Nanobody substitutions against a DUF6593 domain protein

The target is a DUF6593 domain-containing protein from Botryobasidium botryosum FD-172 SS1: MSPPQVANSLAFYLSPNSVRNTIITGSDVSYEIATPKEIFHSGDRVTTITRVERNGEKRVVGEYVWPALKKSRVRVLLADGDALGAWVPTNDFLLRRGGILLSTSRSFSGANGVQYKWSIKGFVGQHLTLTYDSNESAQGPYALAVFHLPRRNIGLQEVRGAYLEVSPTVQSDLDVIIVTFLLVERERRDRERGANAAA

The starting binder is a nanobody of 119 residues: EVQLLESGGGLVQPGGSLRLSCAASGRTSGIYTMAWFRQAPGKERELVSEISDDGSTNYADSVKGRFTISRDNSKNTLYLQMNSLKPEDTAVYYCNARALRGYRIDHYWGQGTLVTVSS

All structures and changes in binding described here come from computation, not experiment. Numbering is sequential along each chain, not by an antibody scheme.

The site combines strands and loops. The binder's CDR3 makes backbone hydrogen bonds with the target strand carrying Ser9 and Ala11, and reaches target Tyr13, Tyr163 and Glu165. CDR2 faces target Arg151 and Arg160, with the loop from Gly122 to Gln126 nearby. Each mutant is built on and compared with the reference, the best design so far, beginning with the starting nanobody.

1. Serine 56 goes to glycine in CDR2, where the serine only grazes target Val124 and His127. The modelled interface is essentially unchanged, and the reference stays. Gly56 makes no lasting contact, and binder Arg45 leaves target Pro4. The serine side chain apparently contributes little.

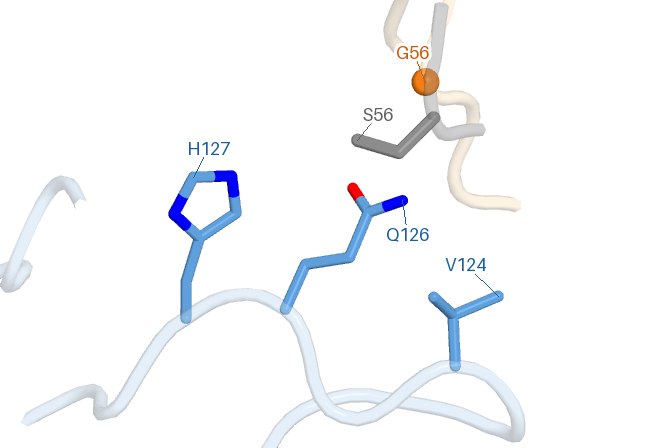
Serine 56 to glycine beside target Val124, Gln126 and His127, with the old side chain gray, the new residue orange and the target blue. Here and below, any dashes link polar atoms that lie close in one sampled model; a bond that most other predictions lack is treated as absent in the text.

2. This mutant combines tyrosine 32 to phenylalanine, serine 56 to asparagine and tyrosine 103 to threonine. Tyr32 rests on target His148 and hydrogen-bonds to Glu165, while Ser56 is peripheral. Tyr103 pairs its backbone with target Ala11 and lies against Tyr13, Thr25, Gly26 and Ser27. The modelled interface deteriorates sharply, leaving no reliable pose. Losing the broad ring at 103 is a plausible cause, though the substitutions cannot be separated.

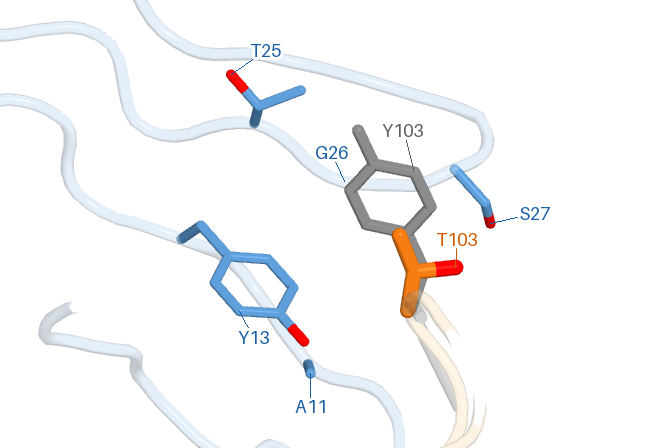
Tyrosine 103 to threonine, overlaid on the reference pose, with target Ala11, Tyr13 and Thr25 to Ser27.

3. Arginine 104 goes to tyrosine and isoleucine 105 to glutamine. Arg104 brushes target Asn8, Ser9 and Ala11; Ile105 pairs its backbone with Ser9 and packs against Ser9, Ala11 and Glu165. A large deterioration of the modelled interface follows, and the binder cannot be placed with confidence. Glutamine may be too flexible and polar for the strand pairing, but the tyrosine could also be responsible.

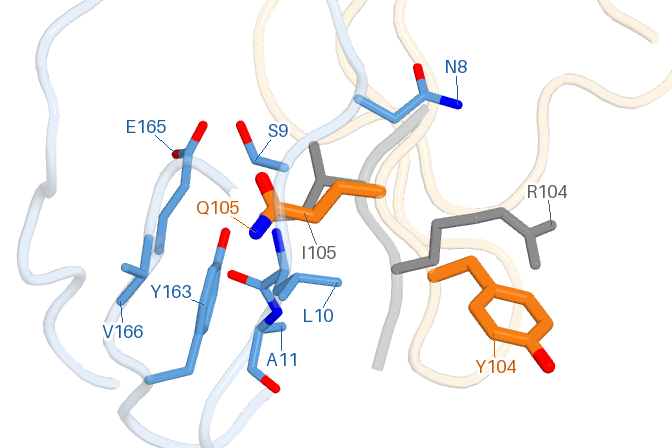
Arginine 104 to tyrosine and isoleucine 105 to glutamine, overlaid on the reference pose, near target Asn8 to Ala11 and Glu165.

4. Next come tyrosine 32 to valine and isoleucine 105 to valine, replacing the ring on target His148 and Glu165 and trimming the side chain on Ser9, Ala11 and Glu165. The modelled interface improves greatly, and this mutant becomes the reference. Val32 only skims target Arg160 and Tyr163, while Val105 keeps the backbone pairing and the Glu165 contact. Binder Arg98 gains a salt bridge to Glu165, although Asp53 loses its bridge to target Arg151. Smaller side chains may give Arg98 access to the carboxylate, but neither valine can be credited alone.

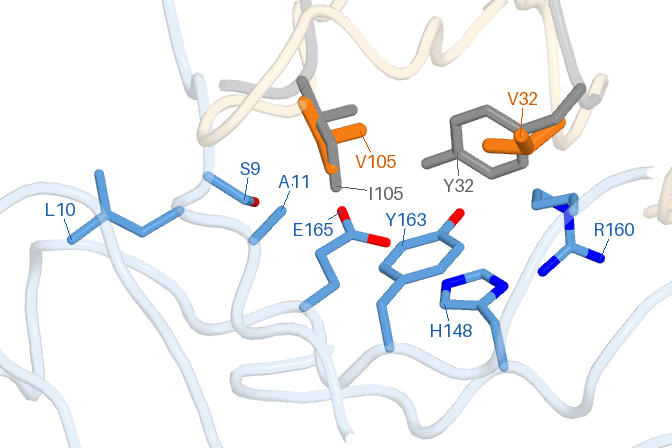
Tyrosine 32 to valine and isoleucine 105 to valine, with target Ser9, Ala11, His148, Tyr163 and Glu165.

5. Leucine 100 goes to valine and tyrosine 103 to glutamine. Leu100 sits against target Tyr13, Arg160 and Tyr163, and Tyr103 spans Tyr13 and Thr25 to Ser27. The modelled interface deteriorates badly. Val100 reaches only Tyr163, and Gln103 loses Thr25, though it keeps the backbone pairing and adds a hydrogen bond to the Gly26 backbone. That bond probably cannot repay the lost hydrophobic packing around Tyr13.

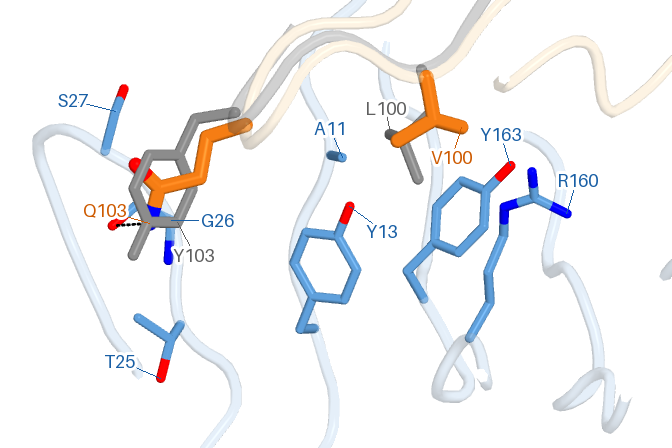
Leucine 100 to valine and tyrosine 103 to glutamine, with target Tyr13, Thr25 to Ser27, Arg160 and Tyr163.

6. Serine 56 to arginine is paired with arginine 98 to isoleucine. Ser56 lies at the edge of target Val124, Gly125 and His127, and Arg98 forms the salt bridge to Glu165. Here the modelled interface deteriorates. Neither new side chain holds a target contact, although binder Leu47 and Asn58 pick up target Phe123. Removing the charge opposite Glu165 is the likeliest cost.

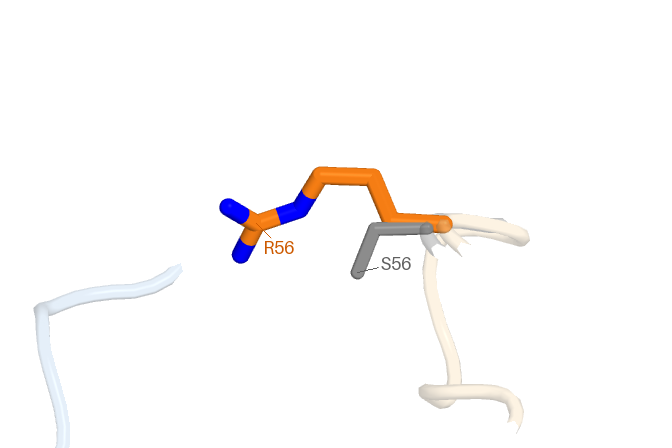
Serine 56 to arginine, with the old binder overlaid on the new pose and no target residue near enough to draw.

7. Serine 56 goes to methionine and asparagine 58 to threonine. The serine is a marginal contact, and Asn58 leans on target Lys121. The modelled interface holds level, so the reference is kept. Met56 now packs on target Gly125 and His127, and Thr58 retains Lys121. The added packing may be offset by the cost of ordering a flexible side chain.

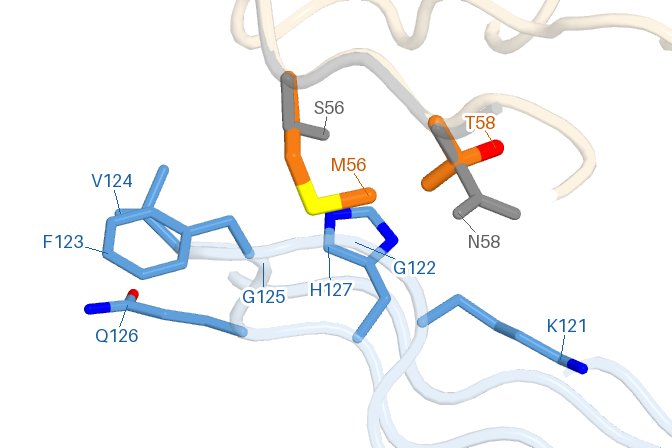
Serine 56 to methionine and asparagine 58 to threonine along target Lys121 to His127.

8. The substitutions are aspartate 53 to asparagine, serine 56 to aspartate and valine 105 to lysine. Asp53 contacts target Arg151 and forms a salt bridge with Arg160, Ser56 skirts the Val124 loop, and Val105 lies at Ser9 and Glu165. The modelled interface deteriorates severely, with no dependable pose. Neutralizing 53 and placing a long charged chain at 105 are both reasonable suspects.

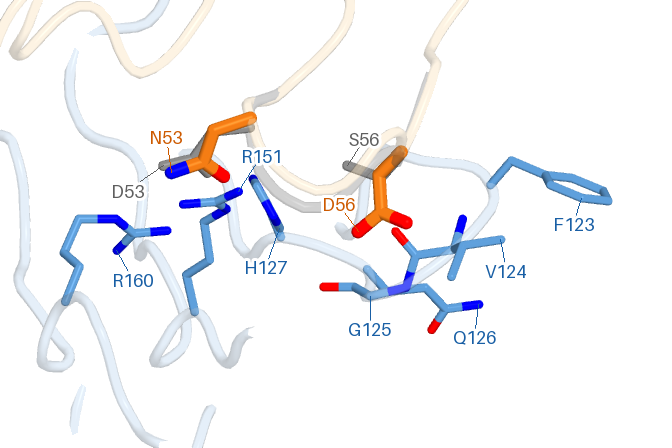
Aspartate 53 to asparagine and serine 56 to aspartate, overlaid on the reference pose, with target Phe123 to His127, Arg151 and Arg160.

9. Valine 105 goes to alanine, shortening the residue that pairs with target Ser9 and packs on Glu165. The result is a deterioration of the modelled interface. Ala105 keeps both interactions, and the only loss is binder Asn58 on target Lys121, so the contacts explain little. Valine's branched side chain favors an extended backbone, which may matter here.

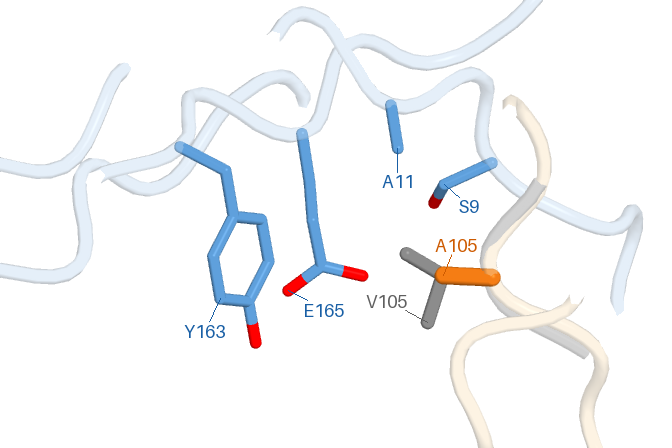
Valine 105 to alanine among target Ser9, Ala11, Tyr163 and Glu165.

10. Valine 105 goes to glycine, removing the side chain beside target Ser9 and Glu165 altogether. The modelled interface deteriorates steeply. Backbone bonding to Ser9 survives, but the Glu165 packing goes, and binder Leu100 and Asp106 lose packing on target Arg160 and Asn8, respectively. The trend from valine through alanine to glycine suggests that this side chain both fills space and steadies CDR3.

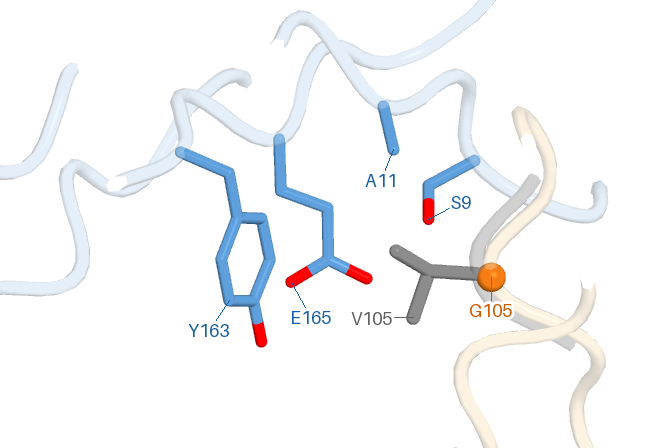
Valine 105 to glycine among target Ser9, Ala11, Tyr163 and Glu165.

11. This mutant carries serine 56 to valine, arginine 98 to lysine and histidine 107 to threonine. Ser56 hardly engages its target loop, Arg98 bridges to target Glu165, and His107 hydrogen-bonds to Asn8, Ser9 and Glu165. The modelled interface improves, giving a new reference. Val56 packs on target Gly125, Gln126 and His127, and Lys98 preserves the salt bridge. Thr107 keeps the backbone bond to Asn8 and adds packing on Val6, while binder Asp106 releases Asn8. Compact packing with the charge retained may explain the gain, but individual contributions are unresolved.

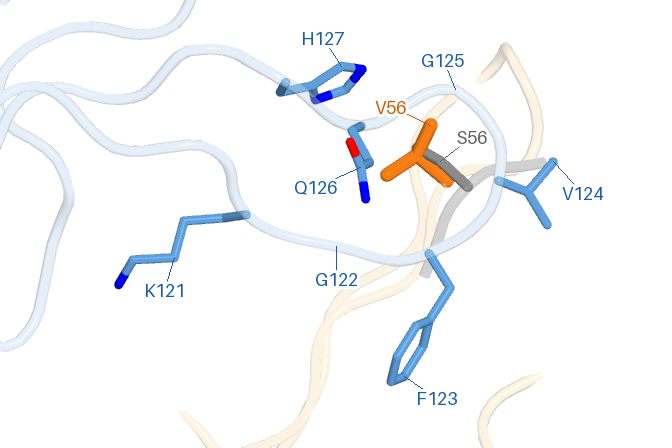
Serine 56 to valine against target Lys121 to His127.

12. Aspartate 53 goes to glutamate, asparagine 58 to glycine and arginine 104 to lysine. In this reference Asp53 packs and forms salt bridges with target Arg151 and Arg160, while Asn58 grazes Gly122 and Arg104 grazes Ser9 to Ala11. The modelled interface deteriorates markedly. Glu53 keeps the salt bridges and the other new residues remain marginal, but the pose shifts: binder Asp54 and Val56 lose target His127, as Leu47 and Glu50 gain Phe123. The longer acid or the flexible glycine may displace CDR2.

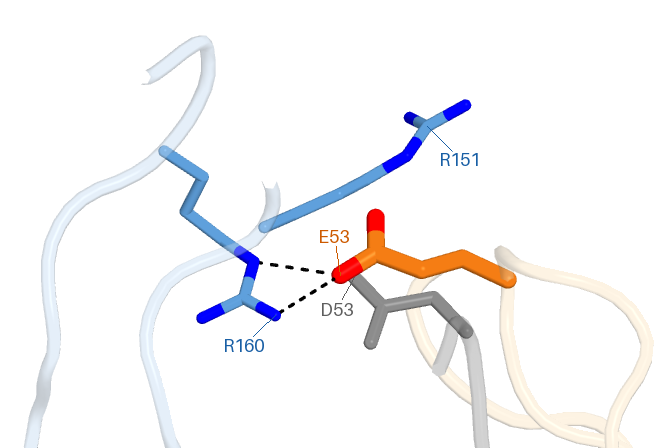
Aspartate 53 to glutamate with target Arg151 and Arg160.

13. Aspartate 53 to valine replaces the carboxylate held by target Arg151 and Arg160. The modelled interface suffers a large deterioration. Val53 scarcely reaches Arg151, and binder Asp54 takes up a salt bridge there, giving up its hydrogen bond to target His127. Val56 loses His127 too. This single substitution suggests that Asp53 satisfies the arginines and leaves its neighbor free to bind the histidine.

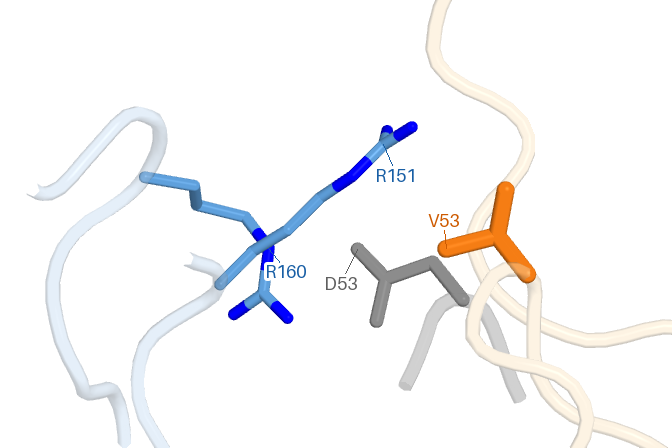
Aspartate 53 to valine with target Arg151 and Arg160.

14. Serine 52 goes to proline and valine 105 to glutamine. Ser52 lightly touches target His127, and Val105 sits on Ser9 and Glu165. The modelled interface deteriorates heavily. Pro52 packs on His127 and Gln105 hydrogen-bonds to target Tyr163 and Glu165, but binder Val56 loses Gly125 and His127. Proline may distort CDR2, or glutamine may fit poorly despite its new bonds.

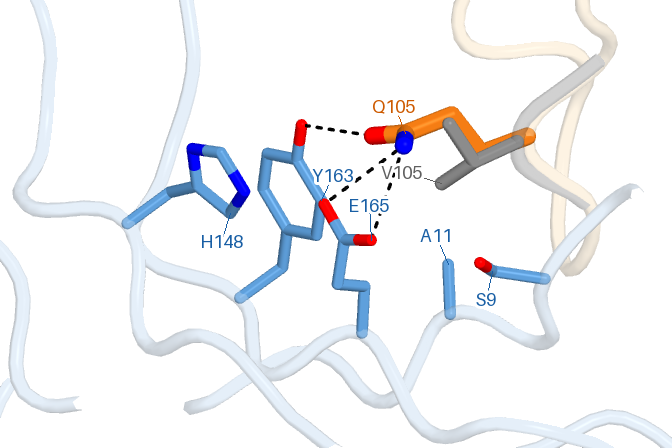
Valine 105 to glutamine with target Ser9, Ala11, His148, Tyr163 and Glu165.

15. Aspartate 53 to asparagine comes with aspartate 54 to glutamate and tyrosine 59 to leucine. The old residues engage the target arginines, His127 and Phe123, respectively. There is a major deterioration in the modelled interface. Asn53 barely reaches Arg151, Glu54 bridges to Arg151 and Arg160 instead of bonding to His127, and Leu59 stays on Phe123. As in mutant 13, an acid at 54 seems unable to stand in for Asp53.

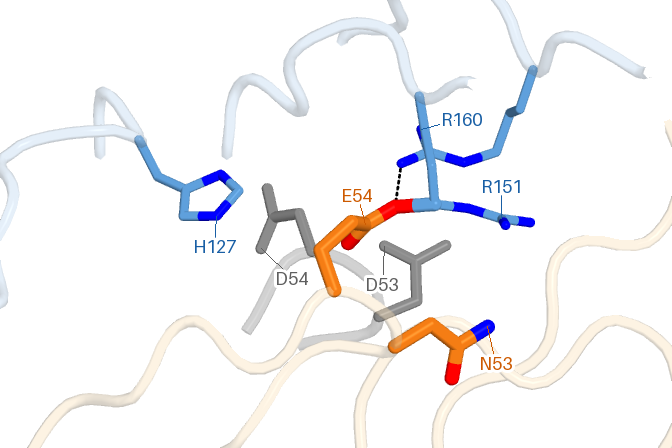
Aspartate 53 to asparagine and aspartate 54 to glutamate, with target His127, Arg151 and Arg160.

16. Tyrosine 103 goes to isoleucine and arginine 104 to lysine. Tyr103 covers target Tyr13 and Thr25 to Ser27, whereas Arg104 only brushes Ser9 to Ala11. The modelled interface deteriorates drastically, and no convincing pose emerges. Taken with the threonine and glutamine mutants, this suggests a need for the flat ring at 103, although that position never changes alone.

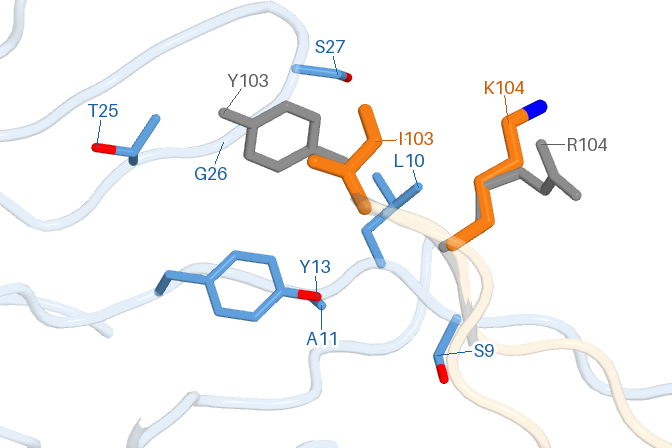
Tyrosine 103 to isoleucine and arginine 104 to lysine, with target Ser9 to Ala11, Tyr13 and Thr25 to Ser27.

17. Threonine 57 goes to isoleucine, at a CDR2 position whose backbone pairs with target Phe123. The modelled interface improves, and the mutant takes over as the reference. Ile57 extends the backbone pairing to target Val124 and packs against it, while binder Asp54 gains Leu149 and Asn58 gains Gly122. Isoleucine keeps threonine's branching and adds hydrophobic surface, which probably seats CDR2 more snugly.

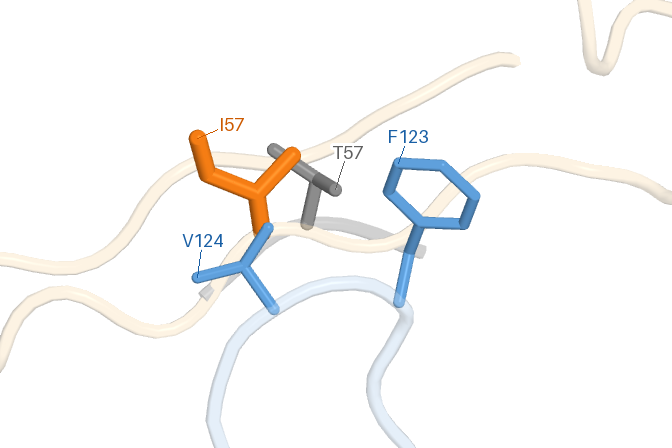
Threonine 57 to isoleucine with target Phe123 and Val124.

18. The substitutions are aspartate 53 to tryptophan, leucine 100 to tyrosine and valine 105 to arginine. Asp53 binds the target arginines, Leu100 packs on Tyr13, Arg160 and Tyr163, and Val105 lies on Ser9 and Glu165. The modelled interface deteriorates profoundly, without a trustworthy pose. Lost charge at 53 and crowding by the larger side chains are both likely contributors.

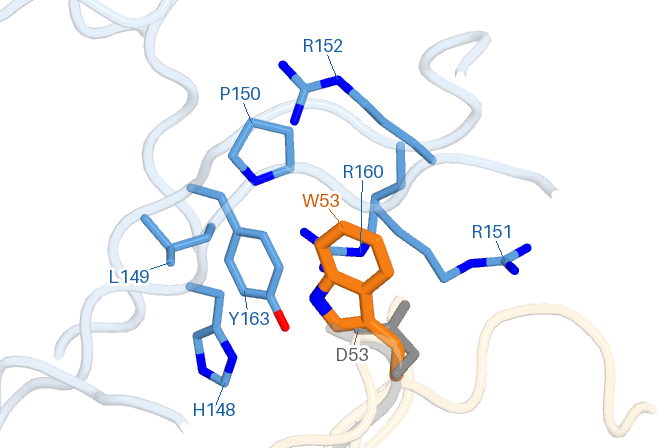
Aspartate 53 to tryptophan, overlaid on the reference pose, with target His148 to Arg152, Arg160 and Tyr163.

The best design overall is mutant 17, carrying Val32, Val56, Ile57, Lys98, Val105 and Thr107: EVQLLESGGGLVQPGGSLRLSCAASGRTSGIVTMAWFRQAPGKERELVSEISDDGVINYADSVKGRFTISRDNSKNTLYLQMNSLKPEDTAVYYCNAKALRGYRVDTYWGQGTLVTVSS

Its interface is confidently modelled and is predicted to be far better than the starting one.

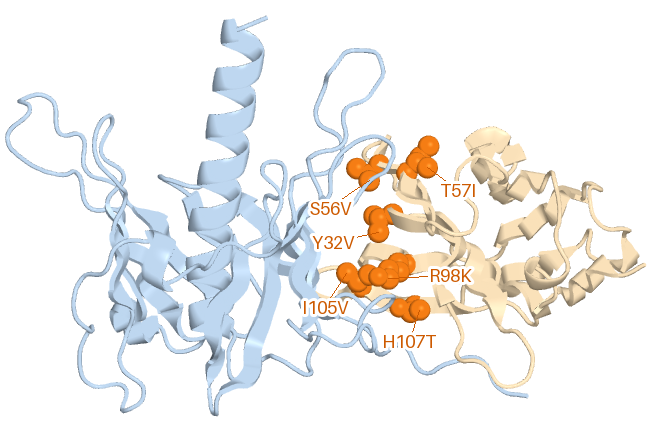
The final complex, with the target pale blue, the binder pale orange and side chains that differ from the start as orange spheres.

The predictions favor a binder that pairs its backbone with this target through both CDR2 and CDR3. In CDR3, they favor a compact branched residue, valine, at 105 beside target Ser9, tyrosine at 103 over Tyr13 and Thr25 to Ser27, leucine at 100 against Tyr13 and Tyr163, and a positive charge at 98 for Glu165. In CDR2, they favor aspartate at 53 for target Arg151 and Arg160, Asp54 left free for His127, and isoleucine at 57 on Val124. Valines at 32 and 56 and threonine at 107 accompany predicted gains, though only in combination with other substitutions.

The clearest things to avoid are removing the charge at 53 and shrinking 105 below valine. With less certainty, because other substitutions come along, the predictions also disfavor lengthening the acid at 53, long polar chains at 105, neutralizing 98 and losing the ring at 103.